# An antibody Fv against a transcobalamin-like domain

The starting design is an antibody Fv that sits with both chains on its target, a bacterial transcobalamin-like C-terminal domain-containing protein. Nothing here was measured: the structures and all effects on binding are a model's predictions.

Target sequence: MDLVTVQITGGPSTSVAWTQGMNVQQAMELAYVAINNSQQFTYALQYYGSYGYLVMMINETYDSFFSSSAPYWYWELLVNGQPSSLGIDSEILNPGDEVTFQFSQYSANLHSKSSLQVKFDNQLKRD

Starting design: VH: EVQLQQSGAELVRAGSSVKMSCKASGYTFTSSRFNWVKQRPGQGLEWIGYIVPKKDLTKYNEKFKGKTTLTVDKSSSTAYMQLRSLTSEDSAVYFCARNGPGIPPPRLAYWGQGTTLTVSS VL: DISMTQGTSSLSARLGDRVTISCRASQDIGKFLNWYQQKPDGTVSLLIYYTDLLNSGVPSRFSGSGSGTDYSLTISTLEQEDIATYFCQQGFELPVTFGGGTKLEIK

Structure prediction before any mutation:
Amino acid sequence: MDLVTVQITGGPSTSVAWTQGMNVQQAMELAYVAINNSQQFTYALQYYGSYGYLVMMINETYDSFFSSSAPYWYWELLVNGQPSSLGIDSEILNPGDEVTFQFSQYSANLHSKSSLQVKFDNQLKRD
Amino acid sequence: EVQLQQSGAELVRAGSSVKMSCKASGYTFTSSRFNWVKQRPGQGLEWIGYIVPKKDLTKYNEKFKGKTTLTVDKSSSTAYMQLRSLTSEDSAVYFCARNGPGIPPPRLAYWGQGTTLTVSS
Amino acid sequence: DISMTQGTSSLSARLGDRVTISCRASQDIGKFLNWYQQKPDGTVSLLIYYTDLLNSGVPSRFSGSGSGTDYSLTISTLEQEDIATYFCQQGFELPVTFGGGTKLEIK
């Protein structure tokens, strides 16, 4: 069975069945269903018309694009470790692809990128 | 380092076609969009369209639909733009430019040196 | 389409002056506004992206600001190498559109 992996840096990782023509958004939806625990994985999207959908929040960590000033932080899409400039509804996946969302500092230059480790701890939130 | 090297200047007759190239080096060819931008002498910049090498997906500015065809050759890391039915209005410098990382929206982080096209009657 | 208006097509200033170049979008573009510099030899490069982020290697005398429909590029202390034409560009939606450009000259 062909699989793709959806992983959040510092958070959950799961593999889901790949189908021909599958995009990142569809893989995220399958990962949400497979994890079946919104305390471990939940997300919000922002729609930008012809640019498609962007991830604005994973597990209550929101991007800061609408903050007053830099630095800006956001959920960076990586496919097999390579940054994507496509919306999650436009990035088409191949069998074995690894999709990673990483909470990163927004940058024009790949050499200038920084990342922040996001903590996932559903057990603490229940208390 | 990302670098974009464009093909040399072209002098062509009205009514003919021309195909120019943009060769990428450095960062991975398939991870971004190749954009094409027109600049007529002494004038501003006009976006023609882009191609996403990974899927041969194209988007065109409506003004250039029918005039232009964008293609890529992944094995040579080269993007191409063909202009057809040339007129004097097509005389311009044509730039290729690649998007930087991150979404949304595209910013043109890397630019080629431009290709000058002169269309003679 | 979103139209981008640079109200001044040509601007003259002295070395050391503070220079501000304006750009207006026909609708709210959510800070998705980039600035490009075109040197006299025709070379184009990204200067500022997302309103206020300096591209790598851009001198700190350059800054950007704005929100909604109104944006500006500022050069705090004009230098000889800053002679160029400056274009704004909205990255909010397709088609990508540029302002008409502001040619900056030293008087």
């Amino acid at each position: 069975m062909d699989l793709v992996t959806v992983q959040i840096t510092g958070g959950p990782s799961t593999s889901v069945a790949w189908t021909q023509g599958m995009n990142v958004q569809q893989a995220m939806e399958l990962a949400y269903v497979a994890i079946n625990n919104s305390q471990q994985f939940t997300y919000a999207l922002q729609y930008y018309g012809s640019y498609g959908y962007l991830v604005m929040m994973i597990n209550e960590t929101y991007d800061s694009f609408f903050s007053s000033s830099a630095p800006y932080w956001y959920w960076e899409l990586l496919v097999n470790g390579q940054p994507s400039s496509l919306g999650i509804d436009s990035e088409i996946l191949n069998p074995g692809d690894e999709v990673t969302f990483q909470f990163s500092q927004y940058s024009a230059n790949l050499h200038s990128k920084s990342s922040l480790q996001v903590k996932f701890d559903n057990q603490l939130k229940r208390d | 380092e990302v670098q974009l090297q464009q093909s040399g200047a072209e002098l062509v007759r009205a009514g003919s076609s021309v195909k120019m190239s943009c060769k990428a080096s450095g960062y991975t060819f398939t991870s971004s969009r190749f954009n094409w931008v027109k600049q007529r002498p002494g004038q501003g910049l006009e976006w023609i369209g882009y191609i996403v090498p990974k899927k041969d997906l194209t988007k065109y500015n409506e003004k250039f639909k029918g005039k232009t065809t964008l293609t890529v050759d992944k094995s040579s890391s080269t993007a191409y733009m063909q202009l057809r039915s040339l007129t004097s209005e097509d005389s311009a410098v044509y730039f290729c430019a690649r998007n930087g990382p991150g979404i949304p929206p595209p910013r043109l982080a890397y630019w080629g040196q431009g290709t000058t096209l002169t269309v003679s009657s | 389409d979103i139209s981008m208006t640079q109200g001044t097509s040509s601007l003259s200033a002295r070395l050391g002056d503070r220079v501000t170049i304006s750009c207006r979008a026909s609708q709210d573009i959510g800070k998705f506004l980039n600035w490009y510099q075109q040197k006299p030899d025709g070379t184009v490069s990204l200067l500022i992206y997302y309103t206020d982020l300096l591209n790598s290697g851009v001198p700190s005398r350059f800054s950007g600001s704005g929100s909604g429909t109104d944006y500006s590029l500022t050069i705090s202390t004009l230098e000889q190498e800053d002679i160029a034409t400056y274009f704004c560009q909205q990255g909010f939606e397709l088609p990508v559109t540029f302002g008409g450009g502001t040619k900056l000259e030293i008087k």

Numbering is sequential along each chain, not by an antibody scheme. Binder residues carry VH or VL, and unprefixed residues are the target's.

CDR-H3 occupies the middle of the site, laying VH I103 and a run of prolines against Y48, Y51, L54 and L86. On one flank, VH R33 hydrogen-bonds to the S85 backbone and VH K54 forms a salt bridge with E91. On the other, CDR-L2 covers the aromatic patch of F65, Y72 and Y106.

## CDR-H3 and its flanks

The first candidate combines VH F29→Y with VH I103→T, and it ranks better. VH Y29 reaches P83, whereas the phenylalanine had no steady partner. The smaller, more polar VH T103 keeps L54 and S85 but releases L86, which VH S31 picks up. Either swap could be responsible, and both pass into the parent, the running best on which the next candidate is built.

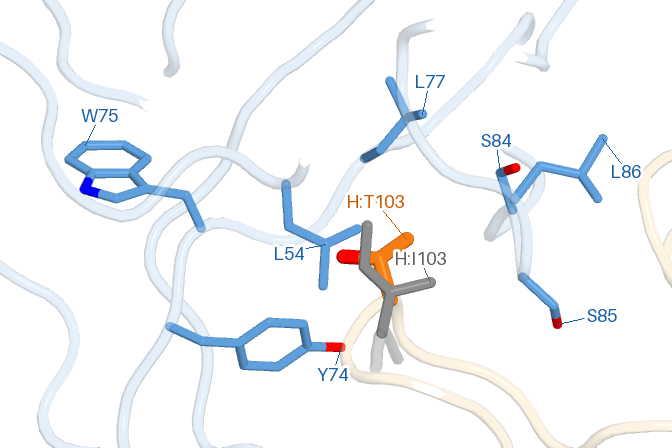
VH I103→T beside L54, S85 and L86, with the old side chain gray, the new one orange and target residues blue. Each close-up shows one of several predicted models, with close polar atoms joined by dashes; some don't hold up in repeat predictions, and the text doesn't count them.

With VH P104→I and VL L53→T, the modelled interface deteriorates. In this parent VH P104 lies against F65, Y74 and Y106; isoleucine spreads over Y48, Y51, L54 and F65, while CDR-H1 loses its hydrogen bonds to S85. VL T53 only grazes Y72, where leucine covered both Y72 and Y106. Those losses may outweigh the new CDR-H3 contacts, and the parent stays.

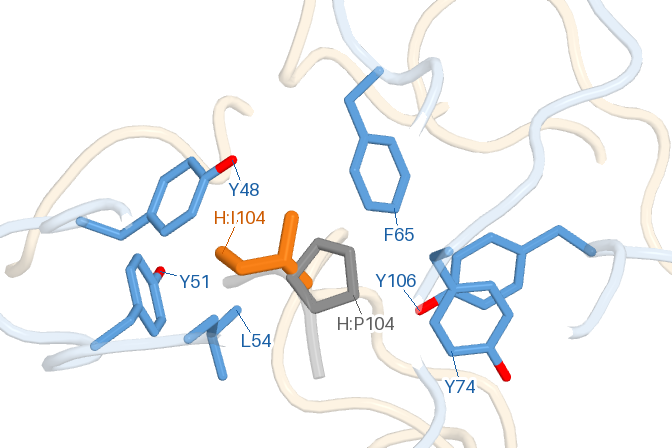
VH P104→I among Y48, Y51, L54, F65, Y74 and Y106.

## The surrounding loops

Pairing VH Y27→W with VL F32→Y ranks far worse. VH Y27 had no steady contact, and VL F32 rested against Y48. The candidate cannot be placed reliably, so contacts offer no explanation. The tryptophan might disturb CDR-H1, or the added hydroxyl might fit poorly beside Y48.

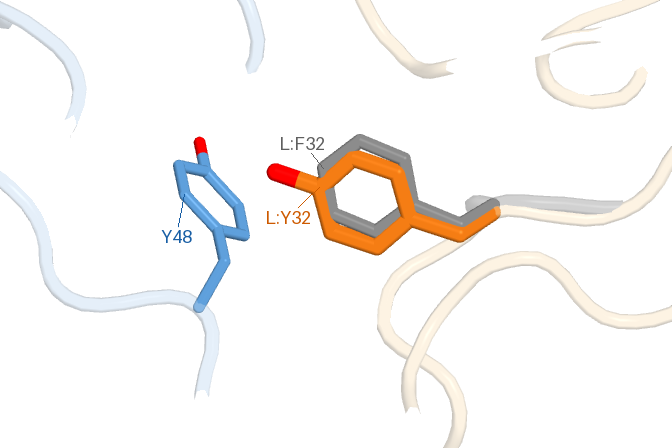
VL F32→Y near Y48, laid onto the parent's pose.

VH Y50→R with VL K31→F is predicted to be strongly deleterious. VH Y50 only brushed S50, but VL K31 hydrogen-bonded to Y72 and the backbones of S67 and S68. A phenyl ring cannot replace those bonds, which is a plausible cause, although there is no dependable pose to inspect and the new arginine may contribute.

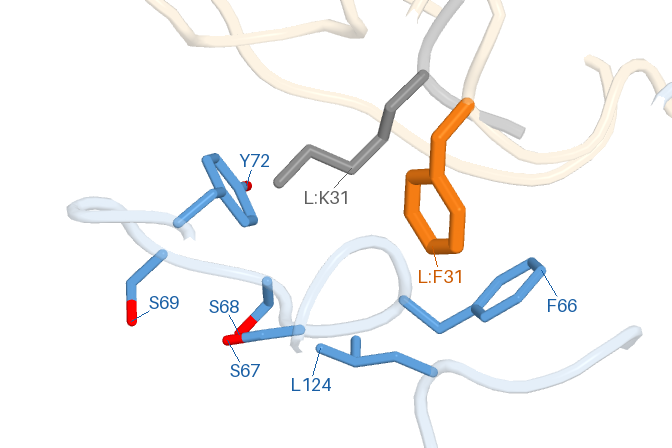
VL K31→F beside S67, S68 and Y72.

The swaps VH V52→L and VL F92→M are predicted to be neutral together. Leucine meets L86 as valine did, and methionine stays as peripheral as the ring it replaces. VH P104 gains L54, while the CDR-H1 bonds to S85 disappear. With no net gain, neither swap is kept.

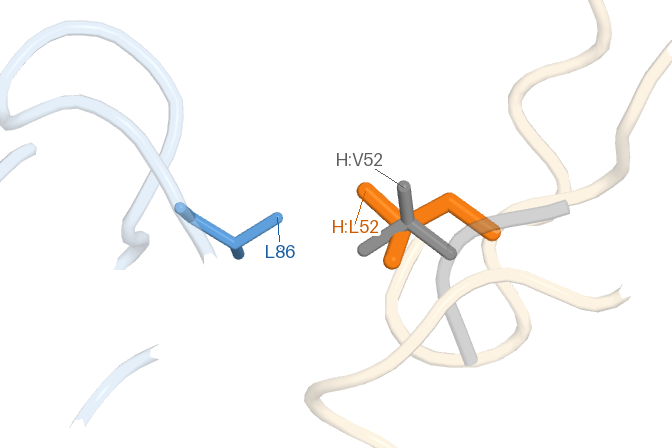
VH V52→L next to L86.

## The hydrophobic centre and the CDR-H1 edge

Next come VH R33→K and VH P105→F, and the candidate ranks far better. Proline touched Y48 and Y51; phenylalanine keeps both and extends to L54 and F65. Nearby, the VH G102 backbone gains hydrogen bonds to Y74 and the S84 backbone, and VH T103 gains one to Y106. Lysine gives up arginine's bond to S85 and most of its contact with L86. Filling the hydrophobic centre with a ring therefore looks the likelier cause, though it is not tested alone. This becomes the parent.

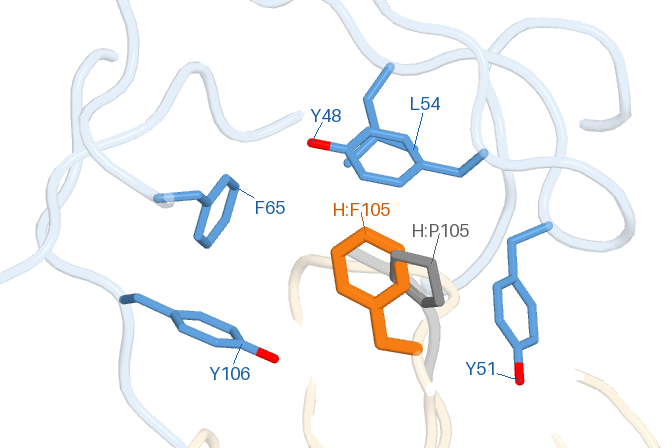
VH P105→F among Y48, Y51, L54 and F65.

The modelled interface deteriorates sharply with VH G102→F and VH P104→Q. The glycine backbone was bonded to Y74 and S84, and the proline by now lay on Y51, L54 and L86. No trustworthy pose emerges. A bulky ring may prevent the backbone's close approach, while glutamine would loosen the loop and bring an amide onto a greasy surface.

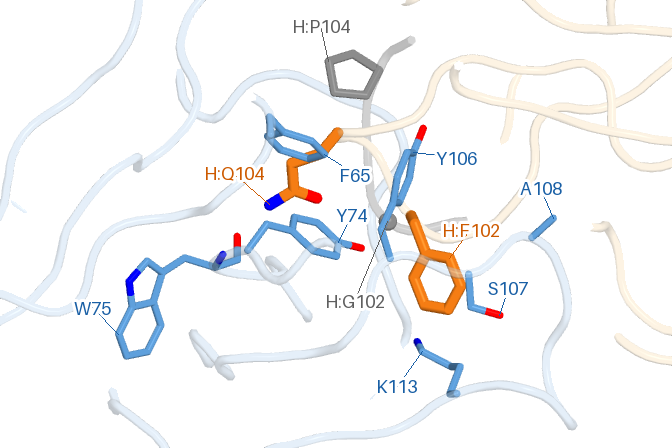
VH G102→F and VH P104→Q laid onto the parent's pose, with F65, Y74, W75 and Y106.

A candidate carrying VH T103→N and VL S56→R ranks far worse. Threonine sat against Y74 and Y106 and hydrogen-bonded to the latter, whereas VL S56 scarcely reached N109. The new placement is uncertain. Asparagine can also hydrogen-bond, but may lack the compact branched shape this spot needs; the arginine cannot be excluded either.

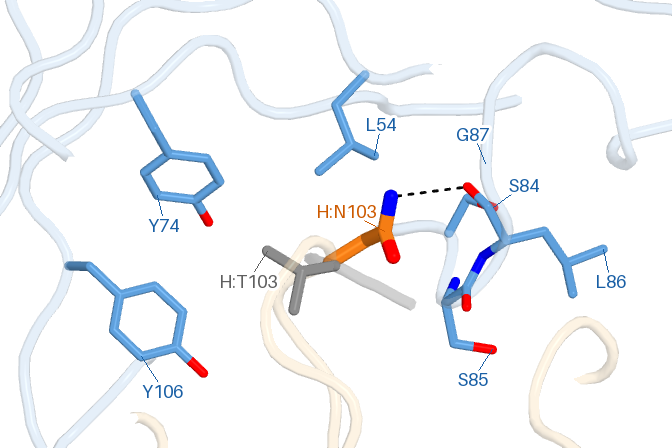
VH T103→N with Y74, S84, L86 and Y106.

Combining the reversion VH Y29→F with VH P104→I is predicted to be highly deleterious. The reversion loses P83. Isoleucine keeps Y51 and L86 and trades L54 for Y48, but VH G102 loses its bond to S84, and VH T103 loses both its Y74 packing and its Y106 bond. Every candidate replacing VH P104 has fared worse, suggesting that proline holds its neighbours in position, although each carried a second swap.

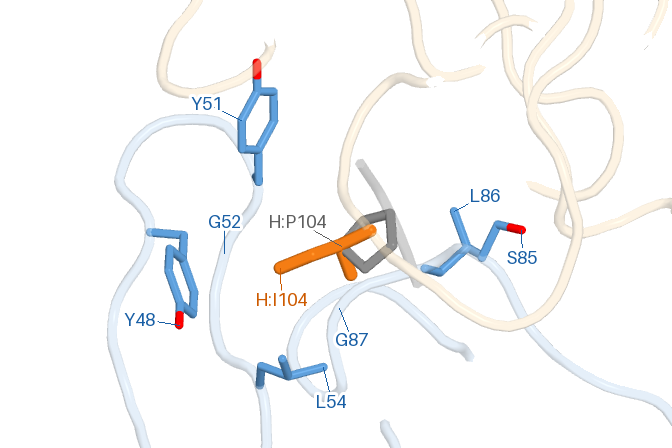
VH P104→I beside Y48, Y51, L54 and L86.

VH S31→L together with VL L94→F ranks far below the parent. The serine touched L86 and hydrogen-bonded to E91, and VL L94 lay against S50 and Y51. Both swaps add bulk, and one removes a hydroxyl beside a carboxylate. Crowding or the lost bond could matter, but the model settles on no clear pose.

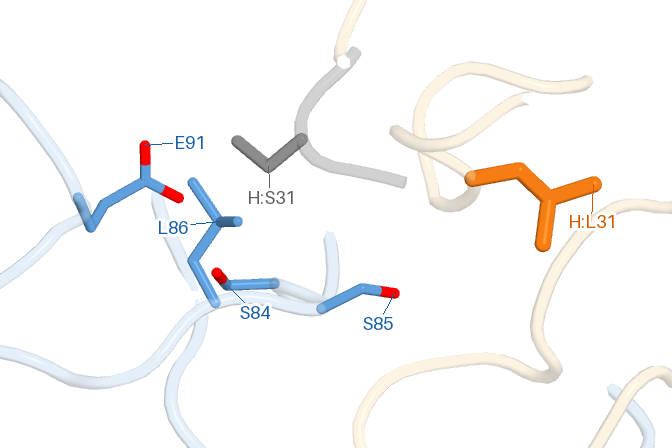
VH S31→L laid onto the parent's pose, near S85, L86 and E91.

With VH S32→G and VH P106→I, the modelled interface improves. Isoleucine preserves the packing on Y51 and adds a backbone hydrogen bond to it, perhaps because removing proline frees an amide NH. Glycine skims S85 as serine did, but VH S31 and VH K33 now bond to the S85 backbone, and VH K55 to that of I92. The VH S31 bond to E91 and the VH P101 contact with P83 are lost. Glycine may let CDR-H1 settle differently, though the credit cannot be divided. Both swaps are carried forward.

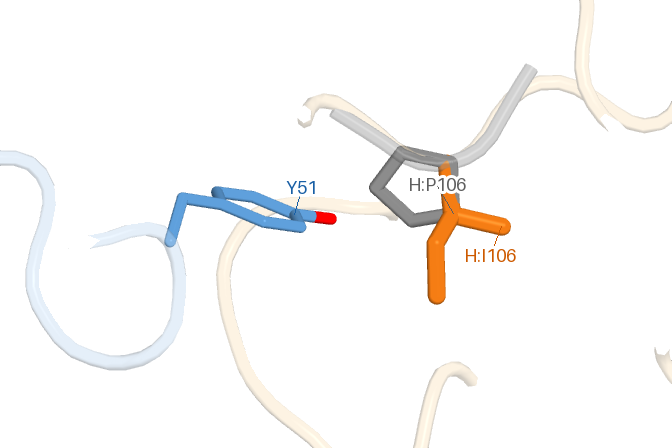
VH P106→I against Y51.

Introducing VH G32→P and VL V96→F makes the candidate rank far worse. The old residues made only glancing contact, with S85 and Y51 respectively, and the new pose is unreliable, so contacts do not explain this. Proline could distort CDR-H1, or phenylalanine could crowd the junction between the chains.

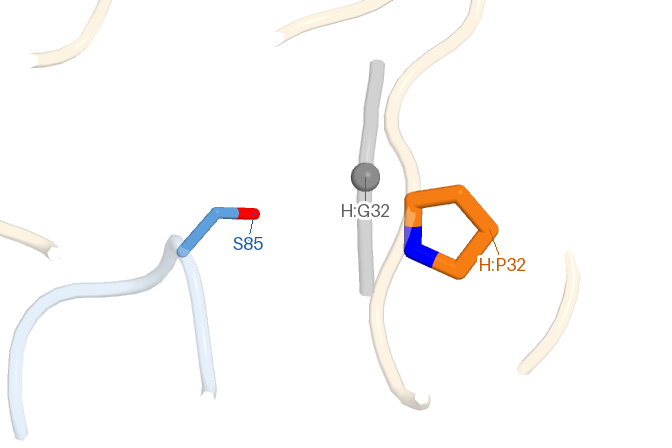
VH G32→P near S85.

## The aromatic patch around F65 and Y106

VL Y50→N with VL E93→K is predicted to be strongly deleterious. Asparagine still touches Y72 and Y106, but loses both the tyrosine's packing on F65 and its bond to that residue's backbone. Lysine merely brushes Y51, where glutamate had no steady contact. The shorter reach of VL N50 seems the simplest explanation, though the charge reversal may also count.

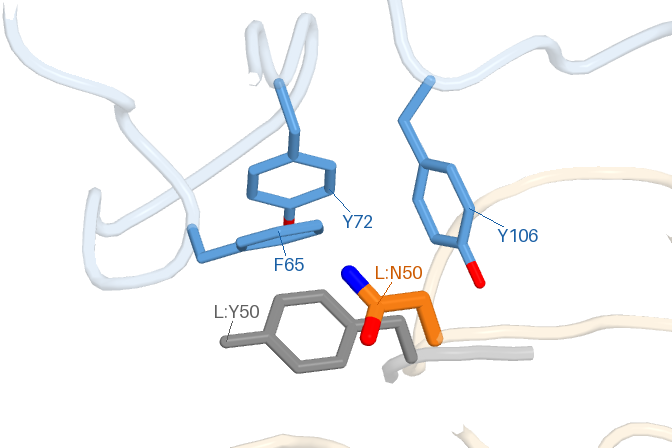
VL Y50→N facing F65, Y72 and Y106.

Under VH T103→L and VL E93→L, the modelled interface deteriorates greatly. VH L103 keeps Y74 and Y106 and adds F65, but has no hydroxyl for Y106. VH F105 loses F65, and the bonds from VH G102 to Y74 and VH R107 to Y106 disappear. VL L93 only skims Y48 and Y51. VH L103 may be displacing better contacts, although both candidates lacking VL E93 rank far worse, so that glutamate could matter indirectly. The parent stands.

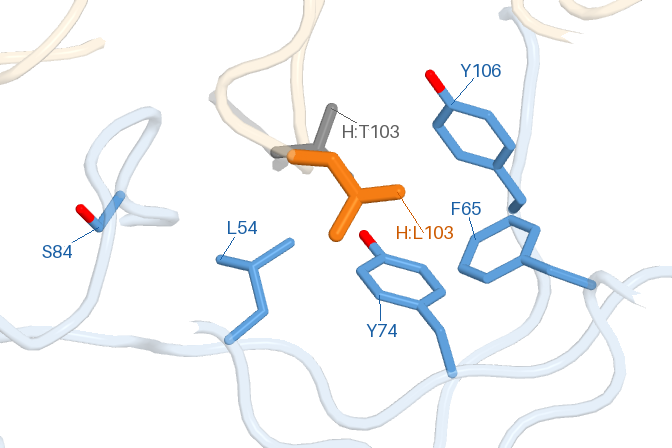
VH T103→L among F65, Y74 and Y106.

## What the target wants

The best design carries VH F29→Y, VH S32→G, VH R33→K, VH I103→T, VH P105→F and VH P106→I, with VL unchanged. It ranks far better than the start, and its interface is predicted with confidence.

Final design: VH: EVQLQQSGAELVRAGSSVKMSCKASGYTYTSGKFNWVKQRPGQGLEWIGYIVPKKDLTKYNEKFKGKTTLTVDKSSSTAYMQLRSLTSEDSAVYFCARNGPGTPFIRLAYWGQGTTLTVSS VL: DISMTQGTSSLSARLGDRVTISCRASQDIGKFLNWYQQKPDGTVSLLIYYTDLLNSGVPSRFSGSGSGTDYSLTISTLEQEDIATYFCQQGFELPVTFGGGTKLEIK

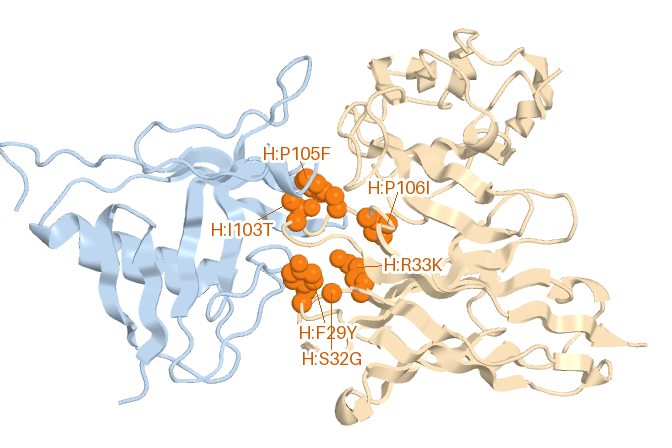
The final complex, with the target pale blue, the binder pale orange and side chains that differ from the start as orange spheres.

The predictions favor a CDR-H3 that combines hydrophobic coverage with well-placed hydrogen bonds. That means an aromatic ring at VH 105 spanning Y48, Y51, L54 and F65, and a hydrophobic residue at VH 106 whose backbone can bond to Y51. Just before them, they favor glycine at VH 102, a small hydroxyl-bearing threonine at VH 103 and proline at VH 104.

On the flanks, the preferred design keeps VL Y50 and VL L53 on the aromatic patch, with polar VL K31 and VL D52 bonding to Y72. VH Y29 covers P83, VH S31 and VH K33 bond to the S85 backbone, and VH K54 and VH K55 offer positive charge to E91.

The predictions argue against enlarging VH 102 or VH 103, replacing VH P104, putting bulk at VH 31 or proline at VH 32, and stripping VL of its bonds to the target backbone. Because the swaps came in pairs, each of these preferences is an inference. Extra hydrophobic contact alone is a poor guide here: several candidates gain it, lose hydrogen bonds nearby and rank worse.